A methionine on a helix of the target, an ABM domain-containing protein, sits amid a binding site that runs from a polar helical stretch, through an alanine-rich loop and onto a beta strand. The binder facing it is a nanobody of 118 residues.

Target sequence: MFARVTHVQAKPEKLAEIVALYNDSVLPVLQQLQGFKSTFLLTDPASGKGMSITLWETEADRLAGDSDPALRDPIVAVMPLLAAAPVAQGFDAISLT

Starting nanobody: QLQLVESGGGLVQAGGSLRLSCTASGSGFIMGWFRQGPGKEREFVASIFLYGGITYYADSVKGRFTISRDNAKNTLYLQMNSLKSEDTAVYYCAAGNFIFTPDGEAHWGKGTRVTVSS

Co-folded model of the target and the binder:
């Protein structure tokens, strides 16, 4: 499995709105993409920091998902709520359970 | 297919200014600048999201650097004012679809060197 880990910084008081958009707009698109396995959104409400972890079957599936045009409108809605540019990294994901 | 060519680097006195340019041969949804100082890892400087023109800056450059884009020329700019010795680095232009990914989806230029002397 392959993971995309994306770090985000919410603007003040915008973290709950980001979570809602992720759940209502981003997640439904991800669920339709080839090789999508699961996603987690970790948050620290005190700092407004967040981290999304999205799991894919293959690296090719992750790369195709990262650029899929269906994600454009959900991402455009999230960007104004961020105080910093999101930066992502790819990882091999090993299930230990 | 996407090619990025940086220019505008050079030697400048502390407190001075430079403008970096990056000409792209293709399109991406986000463009930005990263930099790498001697013995350091590459770090984020600034980015612009092409839809809506939303900009982001590293805290270390806020108020001093301005990112902009000329849509007609497909050219990204970084106006660097009030330069400090800590700004000495090779500056890289980068492009991506929605987010920057250092390992393969961001396209990188060869870089342009900025040296700030005191």
């Amino acid at each position: 499995m392959f993971a995309r880990v994306t770090h985000v910084q919410a603007k003040p008081e915008k973290l709950a709105e980001i979570v809602a958009l992720y759940n209502d707009s981003v997640l439904p698109v991800l669920q339709q993409l080839q090789g999508f396995k699961s996603t987690f959104l970790l948050t620290d409400p005190a700092s407004g920091k967040g981290m999304s972890i999205t799991l894919w079957e293959t690296e090719a599936d992750r790369l195709a998902g990262d650029s899929d045009p269906a994600l454009r409108d959900p991402i455009v809605a999230v960007m104004p709520l961020l105080a910093a540019a999101p930066v992502a990294q790819g990882f091999d994901a090993i299930s230990l359970t | 297919q996407l090619q990025l060519v940086e220019s505008g680097g050079g030697l400048v006195q502390a407190g001075g200014s430079l403008r970096l340019s990056c000409t792209a041969s293709g399109s991406g949804f986000i463009m930005g600048w990263f930099r790498q100082g001697p013995g350091k890892e590459r770090e984020f400087v600034a980015s612009i999201f092409l839809y809506g023109g939303i900009t982001y800056y590293a805290d270390s450059v806020k108020g001093r650097f301005t990112i902009s884009r000329d849509n007609a020329k497909n050219t990204l700019y970084l106006q660097m004012n009030s330069l400090k010795s800590e700004d000495t680095a090779v500056y890289y232009c980068a492009a991506g679809n929605f987010i920057f990914t250092p390992d393969g989806e961001a396209h990188w230029g060869k870089g342009t060197r900025v040296t700030v002397s005191s």

Residues are numbered sequentially along each chain, not by an antibody scheme. In each round, a script makes substitutions in the incumbent, the best design so far. All structures and binding effects here are computed estimates that only experiments could confirm.

Problem: Does the Tyr56→Ile variant, altered at the edge of the binder's CDR2 loop, retain less affinity than the incumbent?

Solution: Yes, it is predicted to retain less. Tyr56 lies against the target's Met79 and the loop from Leu82 to Ala85, and hydrogen bonds to the Met79 backbone. The variant cannot be placed reliably, but isoleucine has neither a broad ring nor a hydrogen bond donor in its side chain, and either loss could matter.

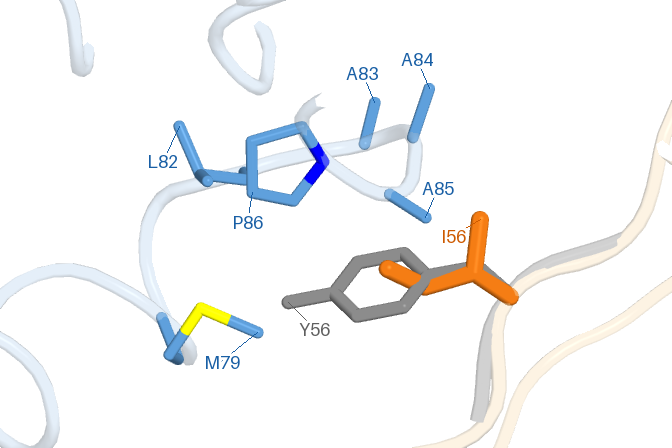
Tyr56→Ile is laid onto the earlier pose, with the old side chain gray, the new one orange, and target Met79 and Leu82 through Pro86 blue. These views use one predicted model apiece and draw its polar contacts as dashes; the description keeps to bonds found in a majority of the models.

Problem: What would you expect if Tyr56→Val were applied to the binder?

Solution: Expect weaker binding. No dependable pose emerges, though valine is shorter than isoleucine and presumably also fails to span the target's helix and loop as tyrosine does.

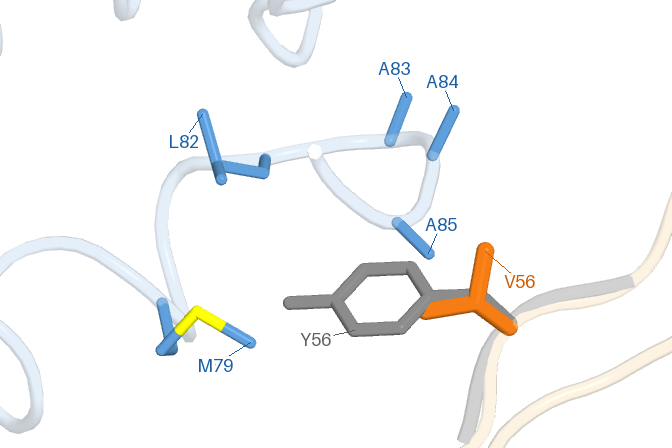
Tyr56→Val is overlaid on the earlier pose beside target Met79 and Leu82 through Ala85.

Problem: How does Phe49→Trp, in CDR2, alter the interaction?

Solution: The predicted interaction is diminished. Phe49 rests on a hydrophobic patch formed by the target's Ile75, Val76 and Met79. Tryptophan keeps the aromatic character but may be too bulky here, although its placement is too uncertain to show a clash.

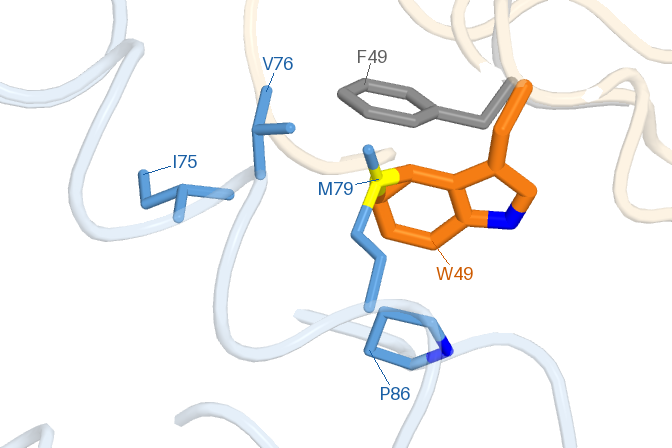
Phe49→Trp appears with target Ile75, Val76, Met79 and Pro86.

Problem: Does Phe98→Arg, in CDR3, weaken the interaction?

Solution: Yes, the modelled interaction weakens. Phe98 nestles among the target's Asp66, Ser67, Asp68, Leu71, Arg72 and Ile75. Arginine might seem a partner for the aspartates, but the variant finds no convincing pose. A flexible, charged chain probably suits the leucine and isoleucine poorly, and the target's arginine may repel it.

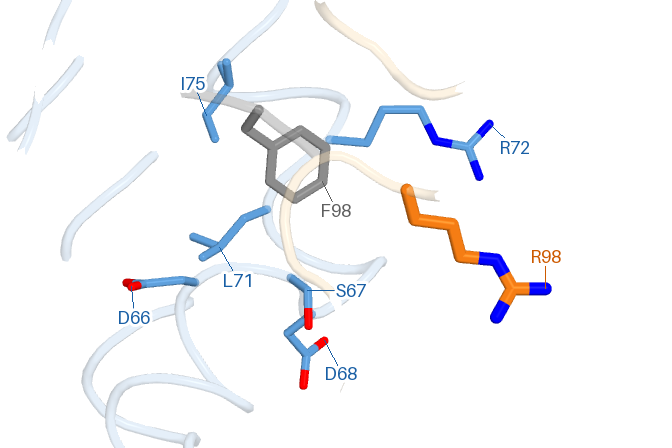
Phe98→Arg is superimposed on the earlier pose among target Asp66, Asp68, Leu71, Arg72 and Ile75.

Problem: Do Phe49→Gly and Tyr56→Leu together impair binding?

Solution: Yes, predicted binding is impaired. Both original rings touch the target's Met79, so removing them probably uncovers much of that hydrophobic surface. The new arrangement is uncertain, and the loss cannot be assigned to either substitution alone.

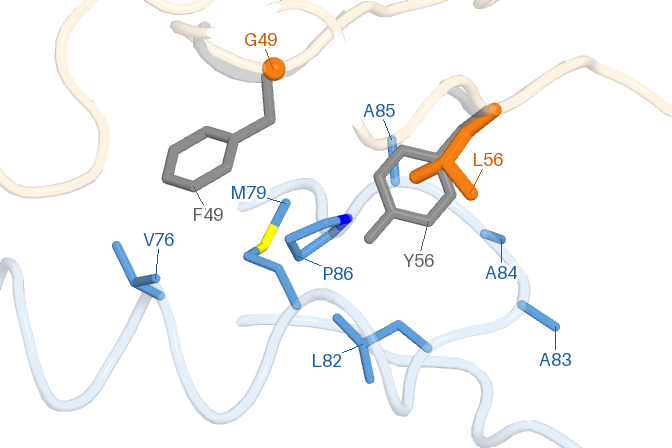
Phe49→Gly and Tyr56→Leu are laid onto the earlier pose near target Val76, Met79 and Leu82 through Pro86.

Problem: Would Glu105→Ala, late in CDR3, count as an affinity-maturing change?

Solution: No, it erodes predicted affinity. Glu105 touches the target's Leu63 but also sits near the negative charge of target Asp66, so removing it might have relieved repulsion. Instead, the variant has no trustworthy pose, and the contacts do not readily explain why.

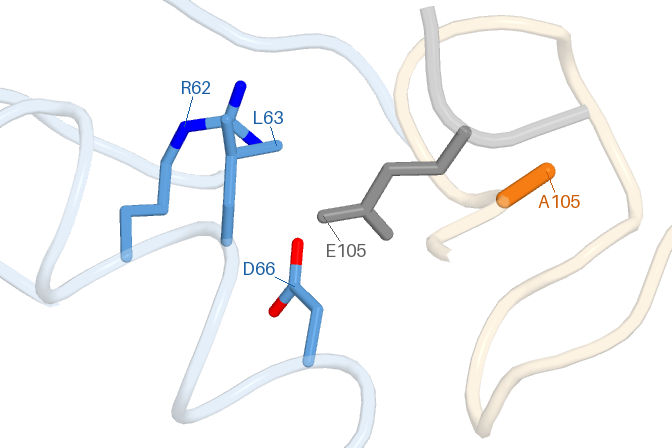
Glu105→Ala is shown with target Arg62, Leu63 and Asp66.

Problem: Does the CDR3 variant Asn97→Gly retain less affinity than the incumbent?

Solution: No, its computed affinity is about the same. Asn97 leans on the target's Ser67, whereas glycine only grazes Ser67 and Asp66. Meanwhile, the binder's Ile99 and Pro102 pick up contact with target Val87, which may offset the loss. The substitution is not kept.

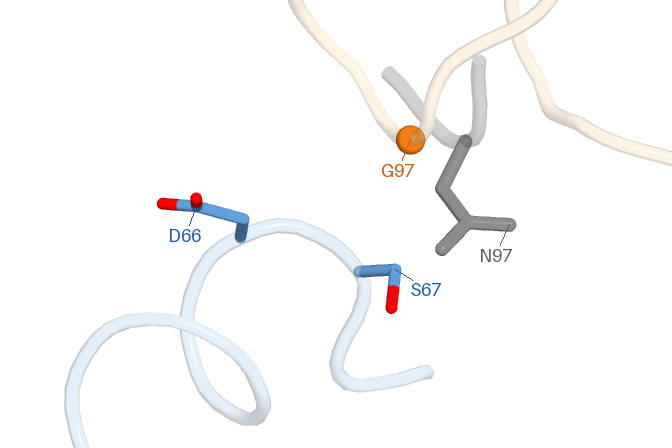
Asn97→Gly appears beside target Asp66 and Ser67.

Problem: What would you expect from combining Tyr51→Val, in CDR2, with Tyr56→Val?

Solution: Weaker binding is the prediction. The pair removes the ring against target Arg72 and the ring against the alanine-rich loop, leaving no reliable pose. Tyr56→Val is already unfavorable alone, so this round says little about binder position 51.

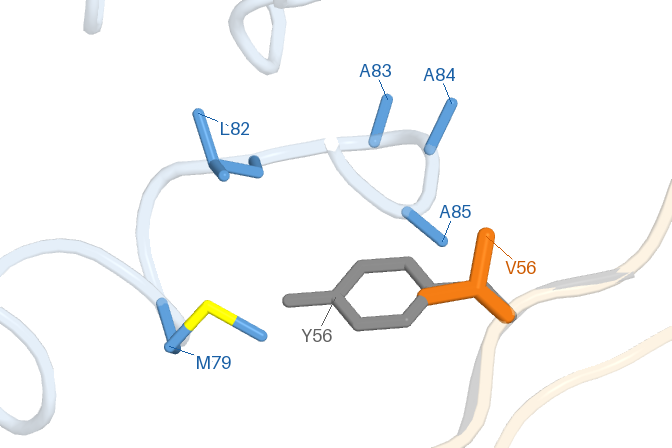
Tyr56→Val is overlaid on the earlier pose with target Met79 and Leu82 through Ala85.

Problem: How does Tyr51→Trp alter the interaction?

Solution: It diminishes the computed interaction. Tyr51 lies against the target's Arg72. Tryptophan often pairs well with arginine, but its larger ring may not fit this spot; without a settled pose, that remains a guess.

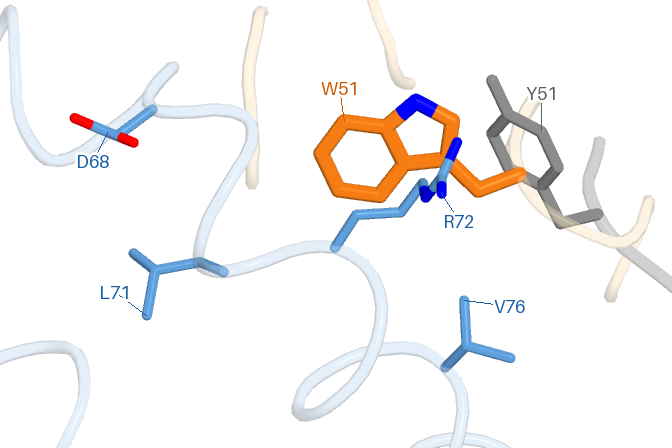
Tyr51→Trp is shown with target Asp68, Leu71, Arg72 and Val76.

Problem: Does Tyr51→Asp weaken the interaction?

Solution: No, the predicted interaction is essentially unaffected. Aspartate scarcely reaches the target's Arg72, and no salt bridge appears. Either the tyrosine's packing contributes little, or attraction between opposite charges makes up for it. The incumbent keeps Tyr51.

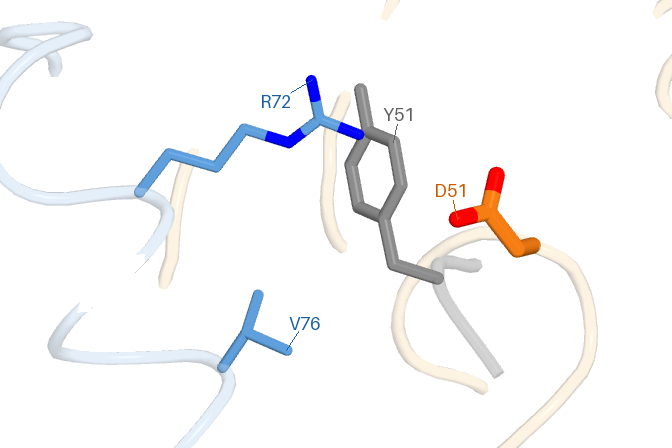
Tyr51→Asp appears near target Arg72 and Val76.

Problem: Do Ile54→Thr, in CDR2, and Asn97→Gly together impair binding?

Solution: No, predicted binding is left about intact. Ile54 touches the target's Met79 and Pro80, while threonine keeps only Met79, and Gly97 again just brushes the surface. Elsewhere, binder Tyr56 reaches target Pro86, binder Ile99 reaches target Thr6, and the backbones of binder Phe98 and target Asp66 form a hydrogen bond. Gains and losses may cancel, and neither substitution is carried forward.

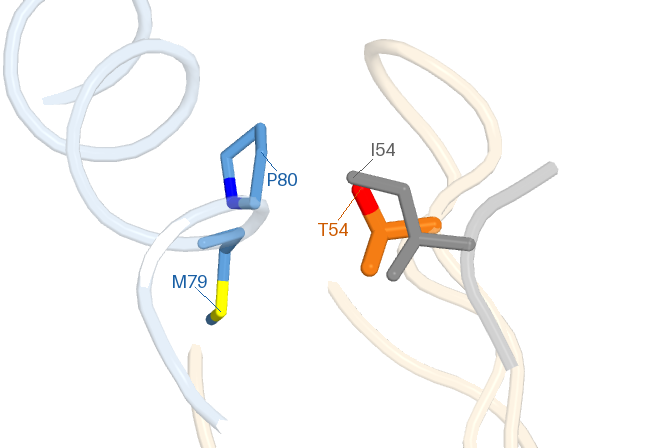
Ile54→Thr is shown against target Met79 and Pro80.

Problem: Would Ile99→Asn, in CDR3, be considered affinity-maturing?

Solution: No, affinity is predicted to fall. Ile99 sits against the target's Pro86 and Ala88, where the loop becomes a strand. The variant's pose is unresolved, but those nonpolar side chains would probably offer an amide little in return for the water it sheds.

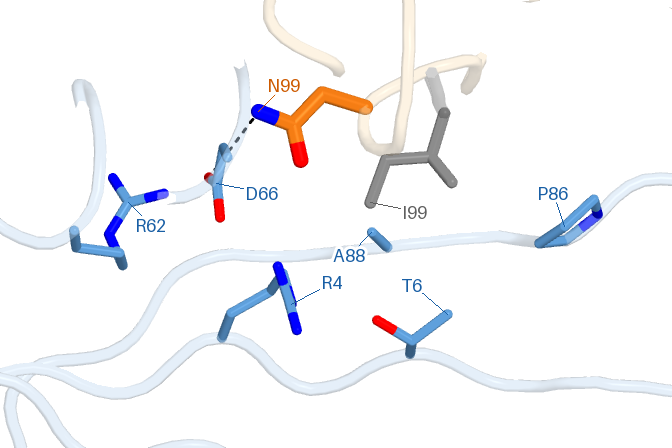
Ile99→Asn appears among target Arg4, Thr6, Arg62, Asp66, Pro86 and Ala88.

Problem: Does the Tyr56→Met variant retain less affinity than the incumbent?

Solution: Yes, its modelled affinity is lower. Methionine has more reach than valine or isoleucine, yet it too gives no credible pose. Hydrophobic length alone apparently cannot replace a flat, hydrogen bonding ring against the target's Met79 and neighboring loop.

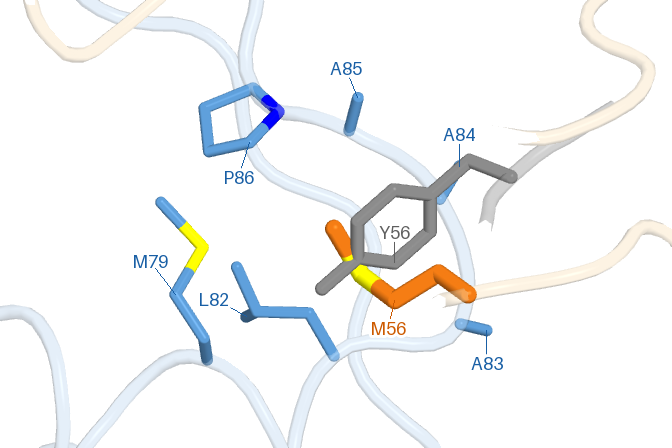
Tyr56→Met is shown with target Met79 and Leu82 through Pro86.

Problem: What would you expect if Phe98→Arg and Glu105→Asn were applied together?

Solution: Expect binding to weaken. The binder gives up the ring against target Leu71 and Ile75 and the glutamate against target Leu63, and where it then sits is unclear. Phe98→Arg is unfavorable by itself, so the effect of Glu105→Asn cannot be separated out.

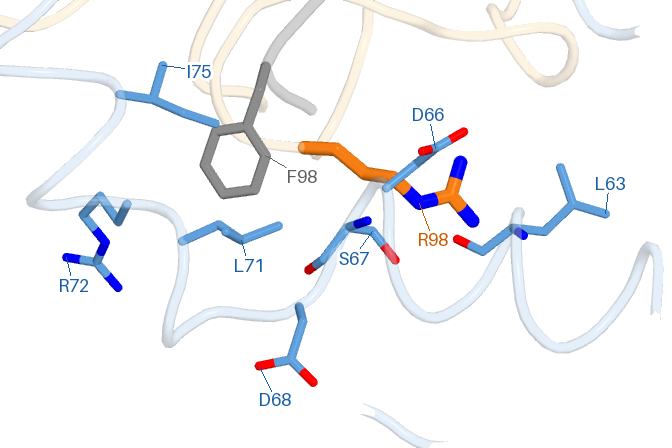
Phe98→Arg is superimposed on the earlier pose near target Leu63, Asp66, Leu71, Arg72 and Ile75.

Problem: How does Tyr56→Trp alter the interaction?

Solution: The predicted interaction is enhanced, and this variant becomes the incumbent. Like tyrosine, tryptophan covers the target's Met79 and Leu82 through Ala85, but its hydrogen bond goes to the backbone of Leu82 instead of Met79. Small alanine side chains tend to leave backbone accessible, which suits a broad ring carrying a donor. That would also explain why isoleucine, valine and methionine fall short.

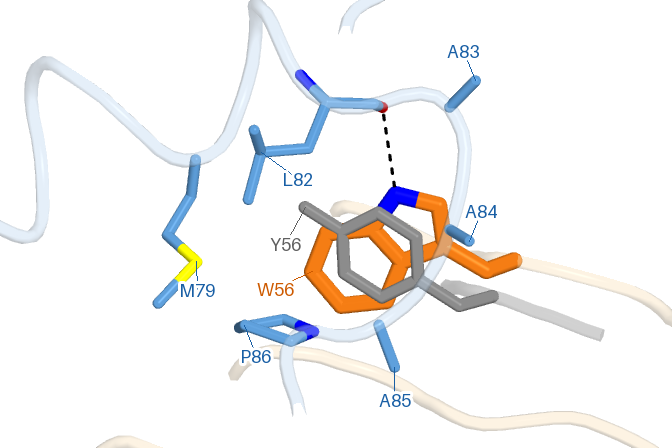
Tyr56→Trp appears beside target Met79 and Leu82 through Pro86.

Problem: With Trp56 in place, does Phe49→Tyr impair binding?

Solution: Yes, computed binding is impaired, so Phe49 stays. Either ring touches the target's Val76 and Met79, but in the variant, binder Trp56 loses its packing against target Leu82. The added hydroxyl may sit poorly on this hydrophobic patch and nudge its neighbors. Together with Phe49→Trp, this suggests little room for anything larger than phenylalanine.

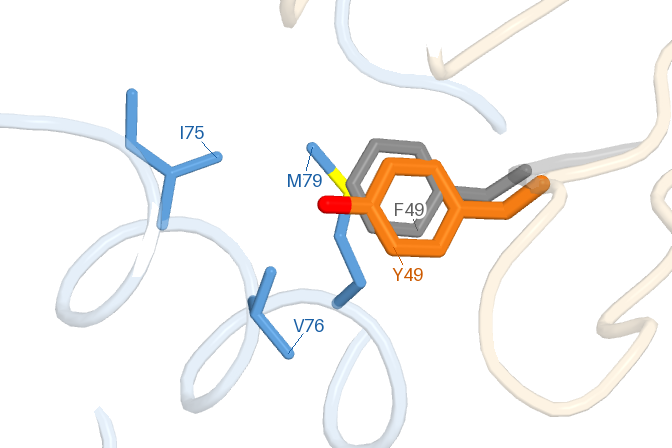
Phe49→Tyr is shown with target Ile75, Val76 and Met79.

Problem: Does Ile99→Phe weaken the interaction?

Solution: No, the modelled interaction tightens, and Phe99 joins Trp56 in the incumbent. The ring keeps the target's Pro86 and Ala88, gives up the Thr6 contact that isoleucine makes in the Trp56 design, and reaches Arg4 and Asp66. Binder Phe98 also regains target Leu71, and binder Phe100 adds a hydrogen bond from its backbone to that of target Pro86. A larger nonpolar side chain seems to seat CDR3 better, consistent with asparagine's poor showing.

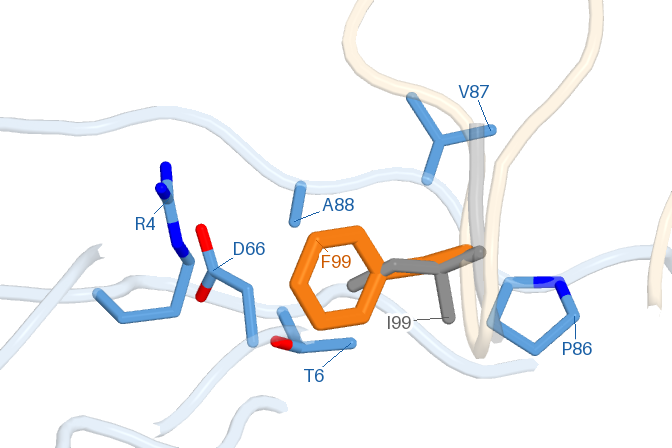
Ile99→Phe appears among target Arg4, Thr6, Asp66 and Pro86 through Ala88.

Problem: Would Asn97→Phe with Phe98→Tyr count as an affinity-maturing change?

Solution: Yes, predicted affinity matures, and both substitutions are kept. Phe97 rests on the target's Ser67, as asparagine does. Tyr98 preserves the ring's contacts with target Asp66, Ser67, Leu71, Arg72 and Ile75 while adding hydrogen bonds to the backbone of Asp68 and Arg72. Binder Ile30 also comes into contact with target Pro86. The new hydrogen bonds are a plausible cause, but neither substitution is tested alone, so the credit belongs to the pair.

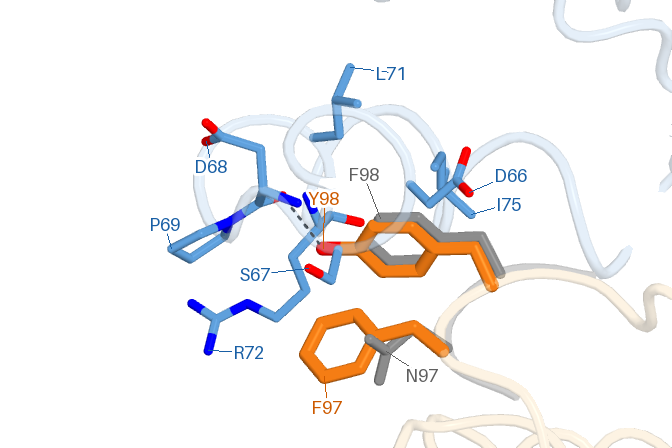
Asn97→Phe and Phe98→Tyr are shown with target Asp66 through Pro69, Leu71, Arg72 and Ile75.

The best design carries Tyr56→Trp, Asn97→Phe, Phe98→Tyr and Ile99→Phe, and it is predicted to bind far better than the starting nanobody.

Final sequence: QLQLVESGGGLVQAGGSLRLSCTASGSGFIMGWFRQGPGKEREFVASIFLYGGITWYADSVKGRFTISRDNAKNTLYLQMNSLKSEDTAVYYCAAGFYFFTPDGEAHWGKGTRVTVSS

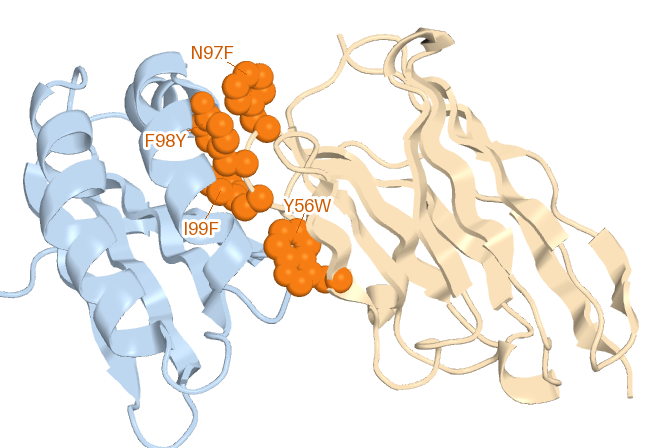
The whole final complex shows the target in pale blue, the binder in pale orange, and the side chains that differ from the start as orange spheres.

Against this target, the predictions favor aromatic rings matched to each patch, supported by hydrogen bonds to the target's backbone. Around target Met79, they favor a broad ring with a donor at binder position 56, tryptophan over tyrosine, and plain phenylalanine at 49. In CDR3, they favor phenylalanine at 99 and, as a pair, phenylalanine at 97 with tyrosine at 98. Binder Phe100, never varied here, pairs its backbone with target Pro86 and Ala88.

Binder positions 51, 54 and 97 look more forgiving: aspartate at 51, glycine at 97, and threonine at 54 alongside that glycine leave predicted binding about level. The predictions disfavor nonaromatic side chains at 56, larger rings at 49 and 51, arginine at 98 and asparagine at 99. They also disfavor alanine at 105 in the starting design, a reminder that removing an apparent charge conflict need not help.